# Fitting a nanobody to 5-formyltetrahydrofolate cyclo-ligase

A surface that mixes carboxylates and amides with small hydrophobic patches poses a double problem: a binder must cover the nonpolar atoms while giving the polar ones partners to replace water. One largely helical site on 5-formyltetrahydrofolate cyclo-ligase from Oligoflexus, the target here, has this character.

Target sequence: MHKATLRKQLLQKRLAMPESEWCDKSQKLVQQLLTWMKGQTFDHYILYRSFRREPSLEQLAALLPVQATYYPRIQGQSMDFYSSSGAFVTNRFGLEEPEPHPAHQLLTFSPKTLLIIPALAYDHRCFRLGYGGGFFDRFLAHHKVTTLGVCFEAFLVNELPTEPHDHPVQSVSTDSRFLTAPP

Starting nanobody: QVQLQESGGGLVQAGGSLRLSCAASERISYFVAMGWFRQGPGKEREFAAAIAPFVSKTYYADSVKGRFTISRDNDKNTVYLQMNSLKPDDTAVYYCAALRRHVNIGNLDYSRAAYWGQGTQVTVSS

Predicted starting complex, target first:
């Protein structure tokens, strides 16, 4: 099955999710993340603002230090990251992005940086089906960070079509369980 | 659209008690936080108390600690403010607020993040 057809099918399925189910499963997913994060420390947290029924991380964000929490902003073919302490604006696609103030930009990346990555689907190898822009794959090609994929359990599939340059994440959390990529 | 309905305000003698209620049009567990702000005569609106329903954590302004207690009833989608040992300085319009999106409590952006009730008057006579 072509990736474009699969994206369309999965997005339709996710958008059909009732709001109460979306809220309840998002809360369960945040609880999984809090359990996984117990006993770990990170210097920086990169989250996302929910778009088209992605799991909501708003309750997680409320528990993290504002000055250590960052959000992506698309810049041409790349992503920059800005602190949650600044203002947000809505782009032409309806996605909330932080204002690009240089004083709020995250410039250094390490394994003490946690990057939480939403996708339409993950598979058991921790590969993702994204929206087709390739932004996370390009970022991960040049930076070593701790990666955690998130999706609802219904969007964890057995195996996704992959290409040679696709980059798996290190772990995936759903609203029901936690997976680590095979060695 | 979230709607918040306050009730329980009124006139009370100093040293008395009142209980404010804020009923929400949706499940309160979906909010990052719910709470109360107040605006006294000639004063700016100030934070009084809040609850983060997801983790059951409560927050109080120093001026009300030990006298006010915030609580919730998830089944009724309602947050309560029990106000004891009331003083004339507690006279204010009390506003319920609810946050769906994360903001730092110290950096709360009322225009972007909060849903607001219309307010209920509390008057404490000496």

All structures and binding outcomes were computed rather than measured. Residues are numbered sequentially along each chain, not by an antibody scheme, and every edit was made in the binder.

## Mutant 1: Phe31 to Gly, Arg101 to Lys

In CDR1, the Phe31 backbone hydrogen-bonded to target Gln59. In CDR3, Arg101 formed a salt bridge with target Glu96, close to the target's like-charged Arg49. Introduced into this binder, Gly31 and Lys101 were a large setback for predicted binding. No reliable pose emerged; glycine may have loosened the loop, although neither edit was isolated.

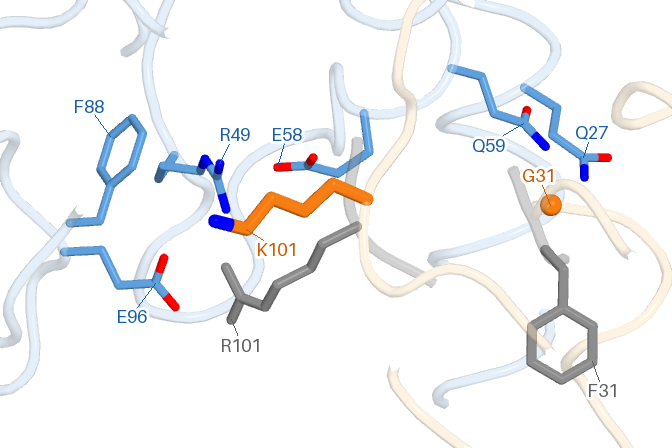
Phe31 to Gly and Arg101 to Lys, laid onto the earlier pose near target Arg49, Gln59 and Glu96, with old side chains gray, new ones orange and target residues blue. Only one of the repeated predictions is pictured each time, with dashes for its possible hydrogen bonds; some don't hold up in repeat predictions, and the text doesn't count them.

## Mutant 2: Tyr30 to Thr, Asn104 to Gln

Tyr30 lay against target Ser20 and Cys23, while Asn104 grazed target Val66. Relative to the starting design, the Thr30 and Gln104 mutant was predicted to bind worse. Its placement was uncertain, but threonine plausibly lacked the ring's reach.

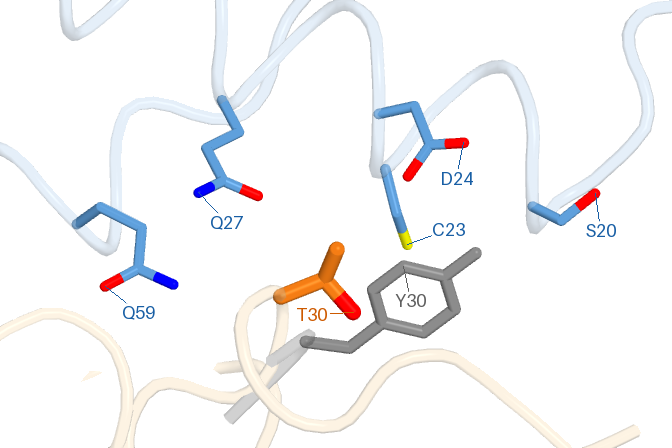
Tyr30 to Thr beside target Ser20, Cys23 and Asp24.

## Mutant 3: Arg101 to Pro, Asn104 to Phe

Proline replaced the arginine paired with target Glu96, and phenylalanine the asparagine near target Val66. The substitutions sharply reduced predicted affinity. The model found no dependable arrangement, perhaps because proline distorted CDR3 or the ring crowded it.

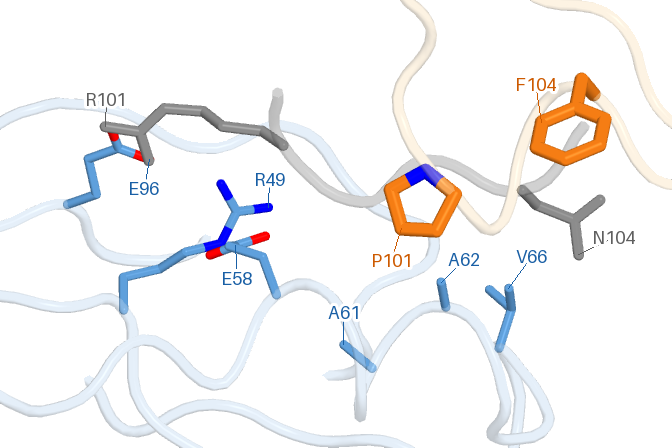
Arg101 to Pro and Asn104 to Phe, laid onto the earlier pose near target Val66 and Glu96.

## Mutant 4: Leu99 to Thr, His102 to Asn

In CDR3, Leu99 had no lasting target contact. His102 rested on target Ala61 and Ala62, its backbone hydrogen-bonded to target Glu58. Introduced together, Thr99 and Asn102 were an improvement for predicted binding. Asn102 kept the same partners and Thr99 gained none, so contacts did not explain the gain. Both edits were carried forward in the best design so far.

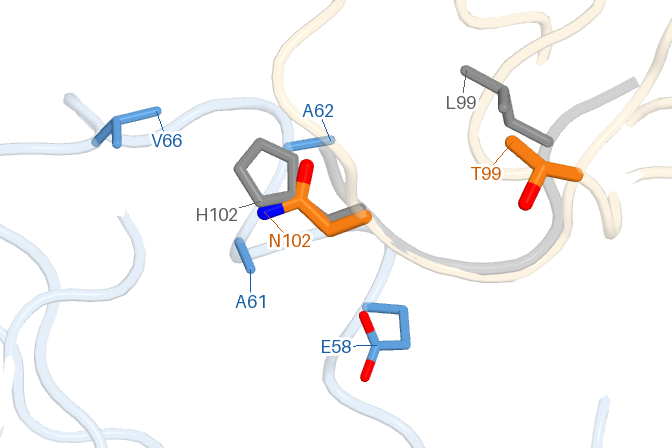
Leu99 to Thr and His102 to Asn, with target Glu58, Ala61 and Ala62.

## Mutant 5: Val32 to Glu, Asn102 to Leu

Val32 touched target Glu58 and Gln59, and Asn102 covered the target's alanine pair. Relative to the best design so far, the Glu32 and Leu102 mutant was expected to bind far worse. No clear pose resulted; repulsion between the new carboxylate and target Glu58 was one likely cause.

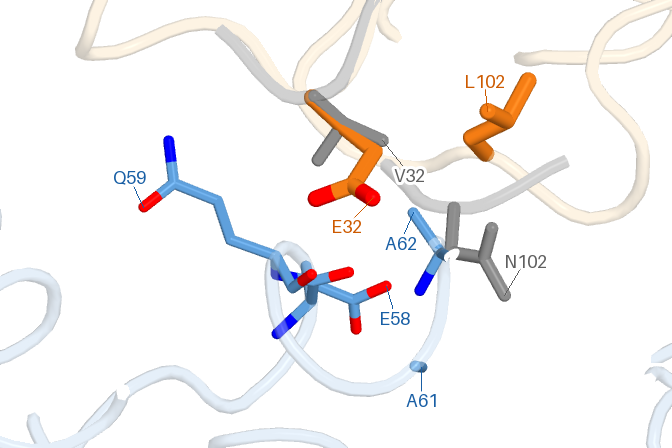
Val32 to Glu and Asn102 to Leu, laid onto the earlier pose near target Glu58, Gln59, Ala61 and Ala62.

## Mutant 6: Tyr30 to Leu, Arg101 to Phe

Tyr30 now lay on target Cys23 and Asp24, while Arg101 still paired with target Glu96. The leucine and phenylalanine substitutions greatly reduced computed affinity. Contacts could not be assigned, but losing both the tyrosine ring and a salt bridge may have been responsible.

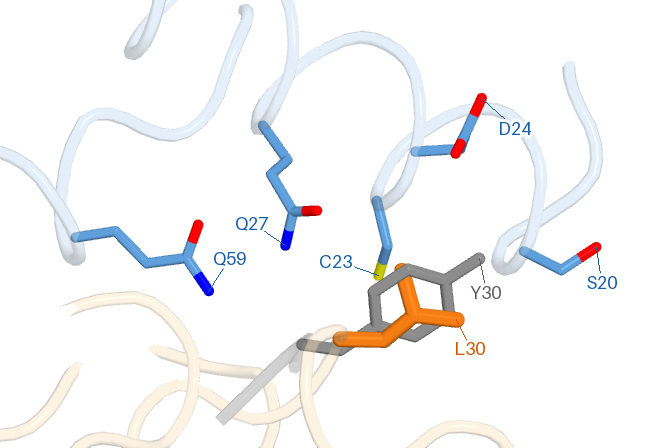
Tyr30 to Leu beside target Cys23 and Asp24.

## Mutant 7: Phe54 to Leu, Ser56 to Gly

In CDR2, Phe54 nestled among target Gln27, Val30, Gln31, Leu34 and Gln59; Ser56 had no stable partner. Introduced into this binder, Leu54 and Gly56 were neutral for predicted binding and were not kept. Leucine retained all those contacts except Leu34, and binder Ser29 gained a hydrogen bond to target Gln27. A smaller hydrophobe apparently sufficed.

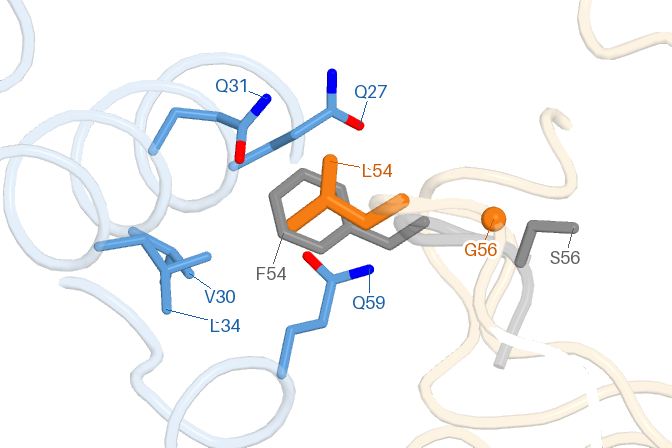
Phe54 to Leu and Ser56 to Gly, with target Gln27, Val30 and Leu34.

## Mutant 8: Phe54 to Trp, Arg101 to Gln

Tryptophan enlarged the ring on that same patch, and glutamine removed the charge facing target Glu96. Relative to the best design so far, this mutant was predicted to bind about the same, and it was set aside. Trp54 touched target Val30, Leu34, Gln59 and Leu63, while binder Tyr30 added contacts with target Gln27 and Gln59. Gln101 hydrogen-bonded to Glu96, and relief of repulsion from target Arg49 may have offset the lost salt bridge.

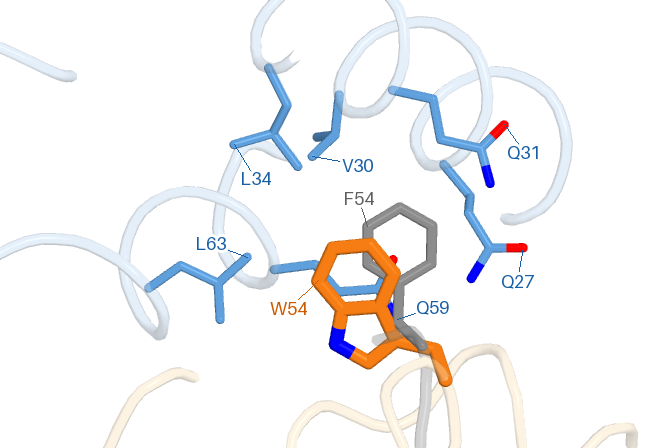
Phe54 to Trp among target Val30, Leu34, Gln59 and Leu63.

## Mutant 9: Tyr30 to Lys, Phe54 to Ser

Polar residues replaced the rings covering target Cys23 and the target's Val30 patch. The substitutions severely reduced modelled affinity. The binder could not be placed reliably, probably because too much nonpolar packing disappeared at once.

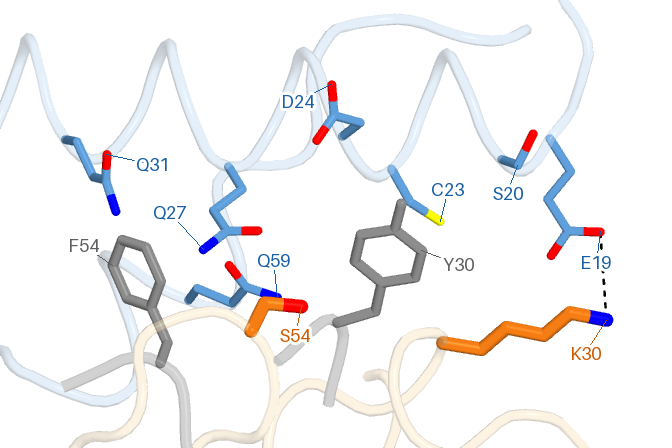
Tyr30 to Lys and Phe54 to Ser, with target Cys23, Asp24, Gln27 and Gln31.

## Mutant 10: Phe54 to Leu, Asn102 to His

Leucine again replaced the ring on target Val30 and Leu34, while histidine returned beside the target's alanine pair. Introduced together, they were neutral for predicted binding and were not adopted. Leu54 again lost Leu34; His102 kept the backbone bond and added packing against target Glu58. This cast doubt on asparagine alone explaining mutant 4.

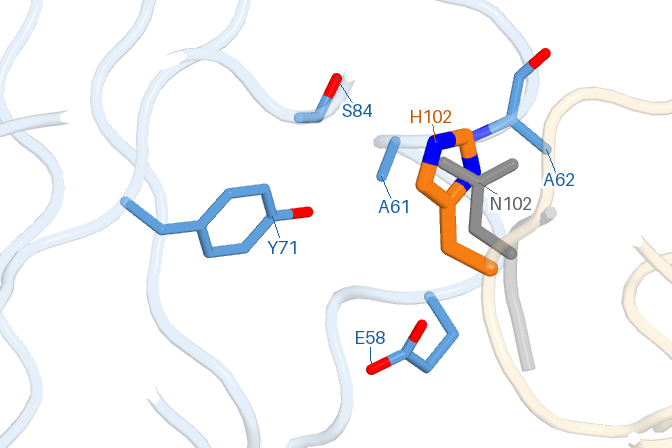
Asn102 to His beside target Glu58, Ala61 and Ala62.

## Mutant 11: Ser29 to Gly, Arg100 to Ser

The Ser29 backbone hydrogen-bonded to target Gln59, and Arg100 formed a salt bridge with target Glu19. Relative to the best design so far, the Gly29 and Ser100 mutant was predicted to bind far worse. It had no convincing pose, which could reflect the missing charge, a looser CDR1, or both.

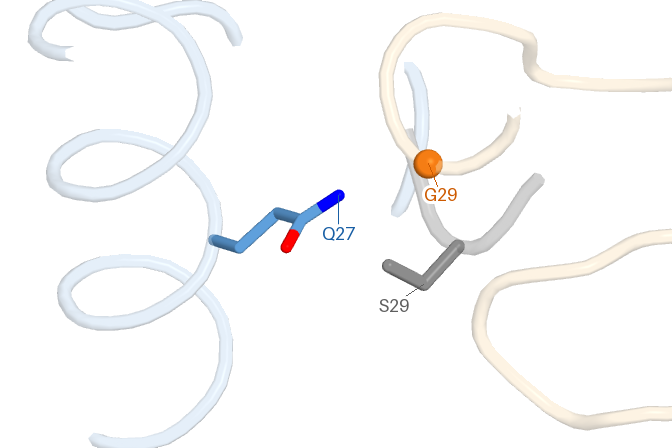
Ser29 to Gly near target Gln27.

## Mutant 12: Arg100 to Lys, Gly106 to Glu

Lysine replaced the partner of target Glu19, and glutamate a CDR3 glycine without lasting target contact. The substitutions were neutral with respect to predicted affinity and were not retained. Lys100 preserved the salt bridge, suggesting that either cation served, and Glu106 found no partner. Binder Phe54 also reached target Leu63, and Asn102 hydrogen-bonded to the backbone of target Ala61.

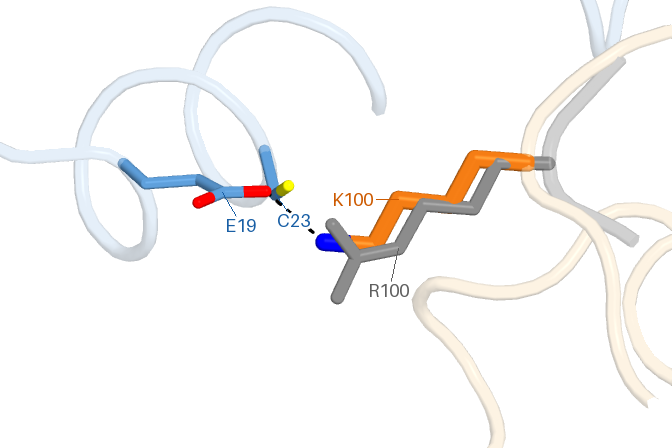
Arg100 to Lys beside target Glu19 and Cys23.

## Mutant 13: Tyr30 to Asp, Val32 to Ala

Tyr30 covered target Cys23 and Asp24, and Val32 met target Glu58 and Gln59. Introduced into this binder, Asp30 and Ala32 were a major setback for computed binding. No trustworthy pose remained; reduced packing and repulsion from target Asp24 were both plausible causes.

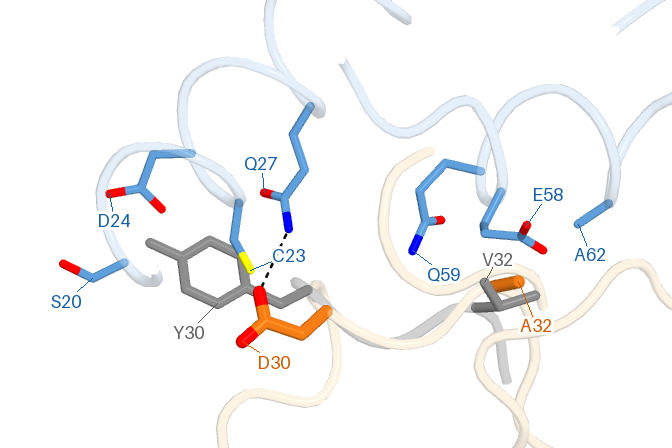
Tyr30 to Asp and Val32 to Ala, with target Cys23, Asp24, Glu58 and Gln59.

## Mutant 14: Tyr30 to Arg, Asn102 to His

Arginine replaced the ring against target Asp24, and histidine the asparagine on the target's alanines. Relative to the best design so far, the mutant was expected to bind far worse. Its pose was unresolved. Because His102 had been tolerated before, suspicion fell on Arg30: a complementary charge apparently could not replace the ring.

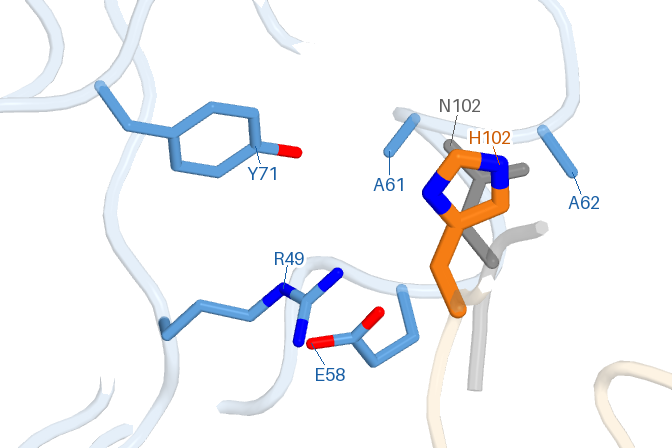
Asn102 to His near target Arg49, Glu58, Ala61 and Ala62.

## Mutant 15: Phe31 to Ala, Arg100 to Glu

Phe31 held target Gln59 through its backbone, and Arg100 paired with target Glu19. The alanine and glutamate substitutions strongly reduced predicted affinity. No firm pose emerged. Charge reversal probably repelled Glu19, although losing the ring may also have unsettled CDR1.

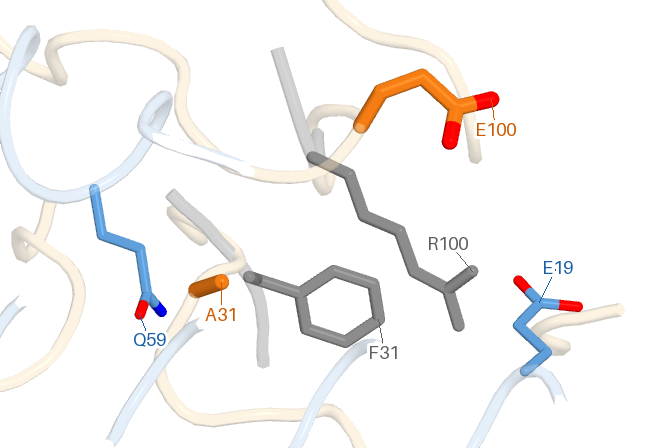
Phe31 to Ala and Arg100 to Glu, laid onto the earlier pose near target Glu19 and Gln59.

## Mutant 16: Ala52 to Leu, Asn102 to Ser

Ala52 in CDR2 made no persistent contact, while Asn102 engaged target Glu58, Ala61 and Ala62. Introduced into this binder, Leu52 and Ser102 were an improvement for predicted binding, and both were carried forward. Ser102 kept those contacts and added a side-chain hydrogen bond to Glu58, while Leu52 brushed target Ala62 and Leu63. Binder Tyr30 and Asn104 also settled against target Ser20 and Val66, respectively. The new bond, the closer fit, or both may have helped.

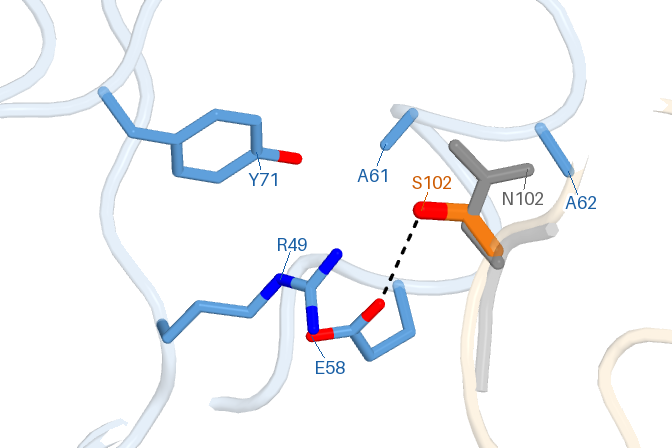
Asn102 to Ser beside target Glu58, Ala61 and Ala62.

## Mutant 17: Tyr30 to Met, Arg100 to Leu

Tyr30 now spanned target Ser20, Cys23 and Asp24, hydrogen-bonding to the aspartate, and Arg100 still paired with target Glu19. Relative to the best design so far, the Met30 and Leu100 mutant was predicted to bind far worse. Met30 touched only Cys23, Leu100 merely grazed target Glu19 and Glu58, and binder Asn104 lost its packing against target Val66. Hydrophobic bulk seemed a poor replacement for polar pairing.

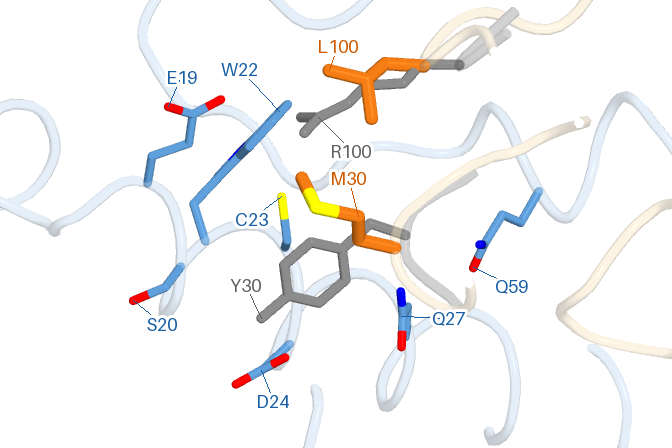
Tyr30 to Met and Arg100 to Leu, with target Glu19, Ser20, Cys23 and Asp24.

## Mutant 18: Phe31 to Met, Leu52 to Pro

The Phe31 backbone bonded to target Gln59, and Leu52 lightly touched target Ala62 and Leu63. The methionine and proline substitutions greatly reduced modelled affinity. Met31 kept the bond, but Pro52 had no stable contact. Binder Tyr30 lost target Ser20, and Phe54 traded target Val30 for Leu63, suggesting that one or both edits shifted the loops.

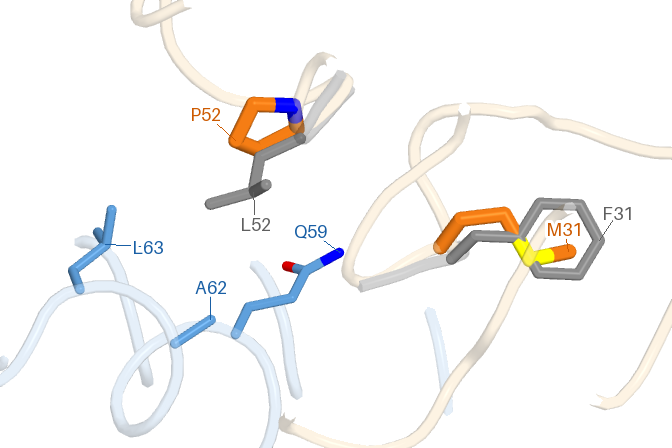
Phe31 to Met and Leu52 to Pro, with target Gln59, Ala62 and Leu63.

## The resulting design

Mutant 16 was the best overall, differing from the start by Ala52 to Leu, Leu99 to Thr and His102 to Ser. It was predicted to bind far better than the starting nanobody, with moderate confidence in the modelled interface.

Final sequence: QVQLQESGGGLVQAGGSLRLSCAASERISYFVAMGWFRQGPGKEREFAAAILPFVSKTYYADSVKGRFTISRDNDKNTVYLQMNSLKPDDTAVYYCAATRRSVNIGNLDYSRAAYWGQGTQVTVSS

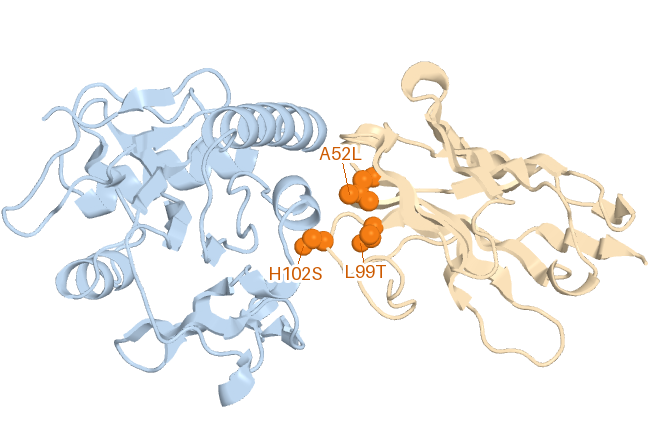
The final complex, with the target pale blue, the binder pale orange and side chains that differ from the start as orange spheres.

## What this target wants from a binder

The predictions favored a binder that combined packing with polar partners for the target's carboxylates. They favored Tyr30 against target Cys23 and Asp24, and arginine or lysine at binder position 100 opposite target Glu19. Every mutant lacking either feature fared worse, although each carried a second edit. Binder position 101 accepted arginine or glutamine as a donor to target Glu96.

Binder position 54 accepted phenylalanine, leucine or tryptophan over target Val30. Position 102 held target Glu58 through its backbone, and did best as serine accompanied by Leu52. The predictions also favored preserving binder Ser29, Phe31 and Val32 around target Gln59. With the caveat that edits came in pairs, they argued against acidic residues at binder positions 30, 32 and 100, glycine at 29 or 31, and proline at 52 or 101.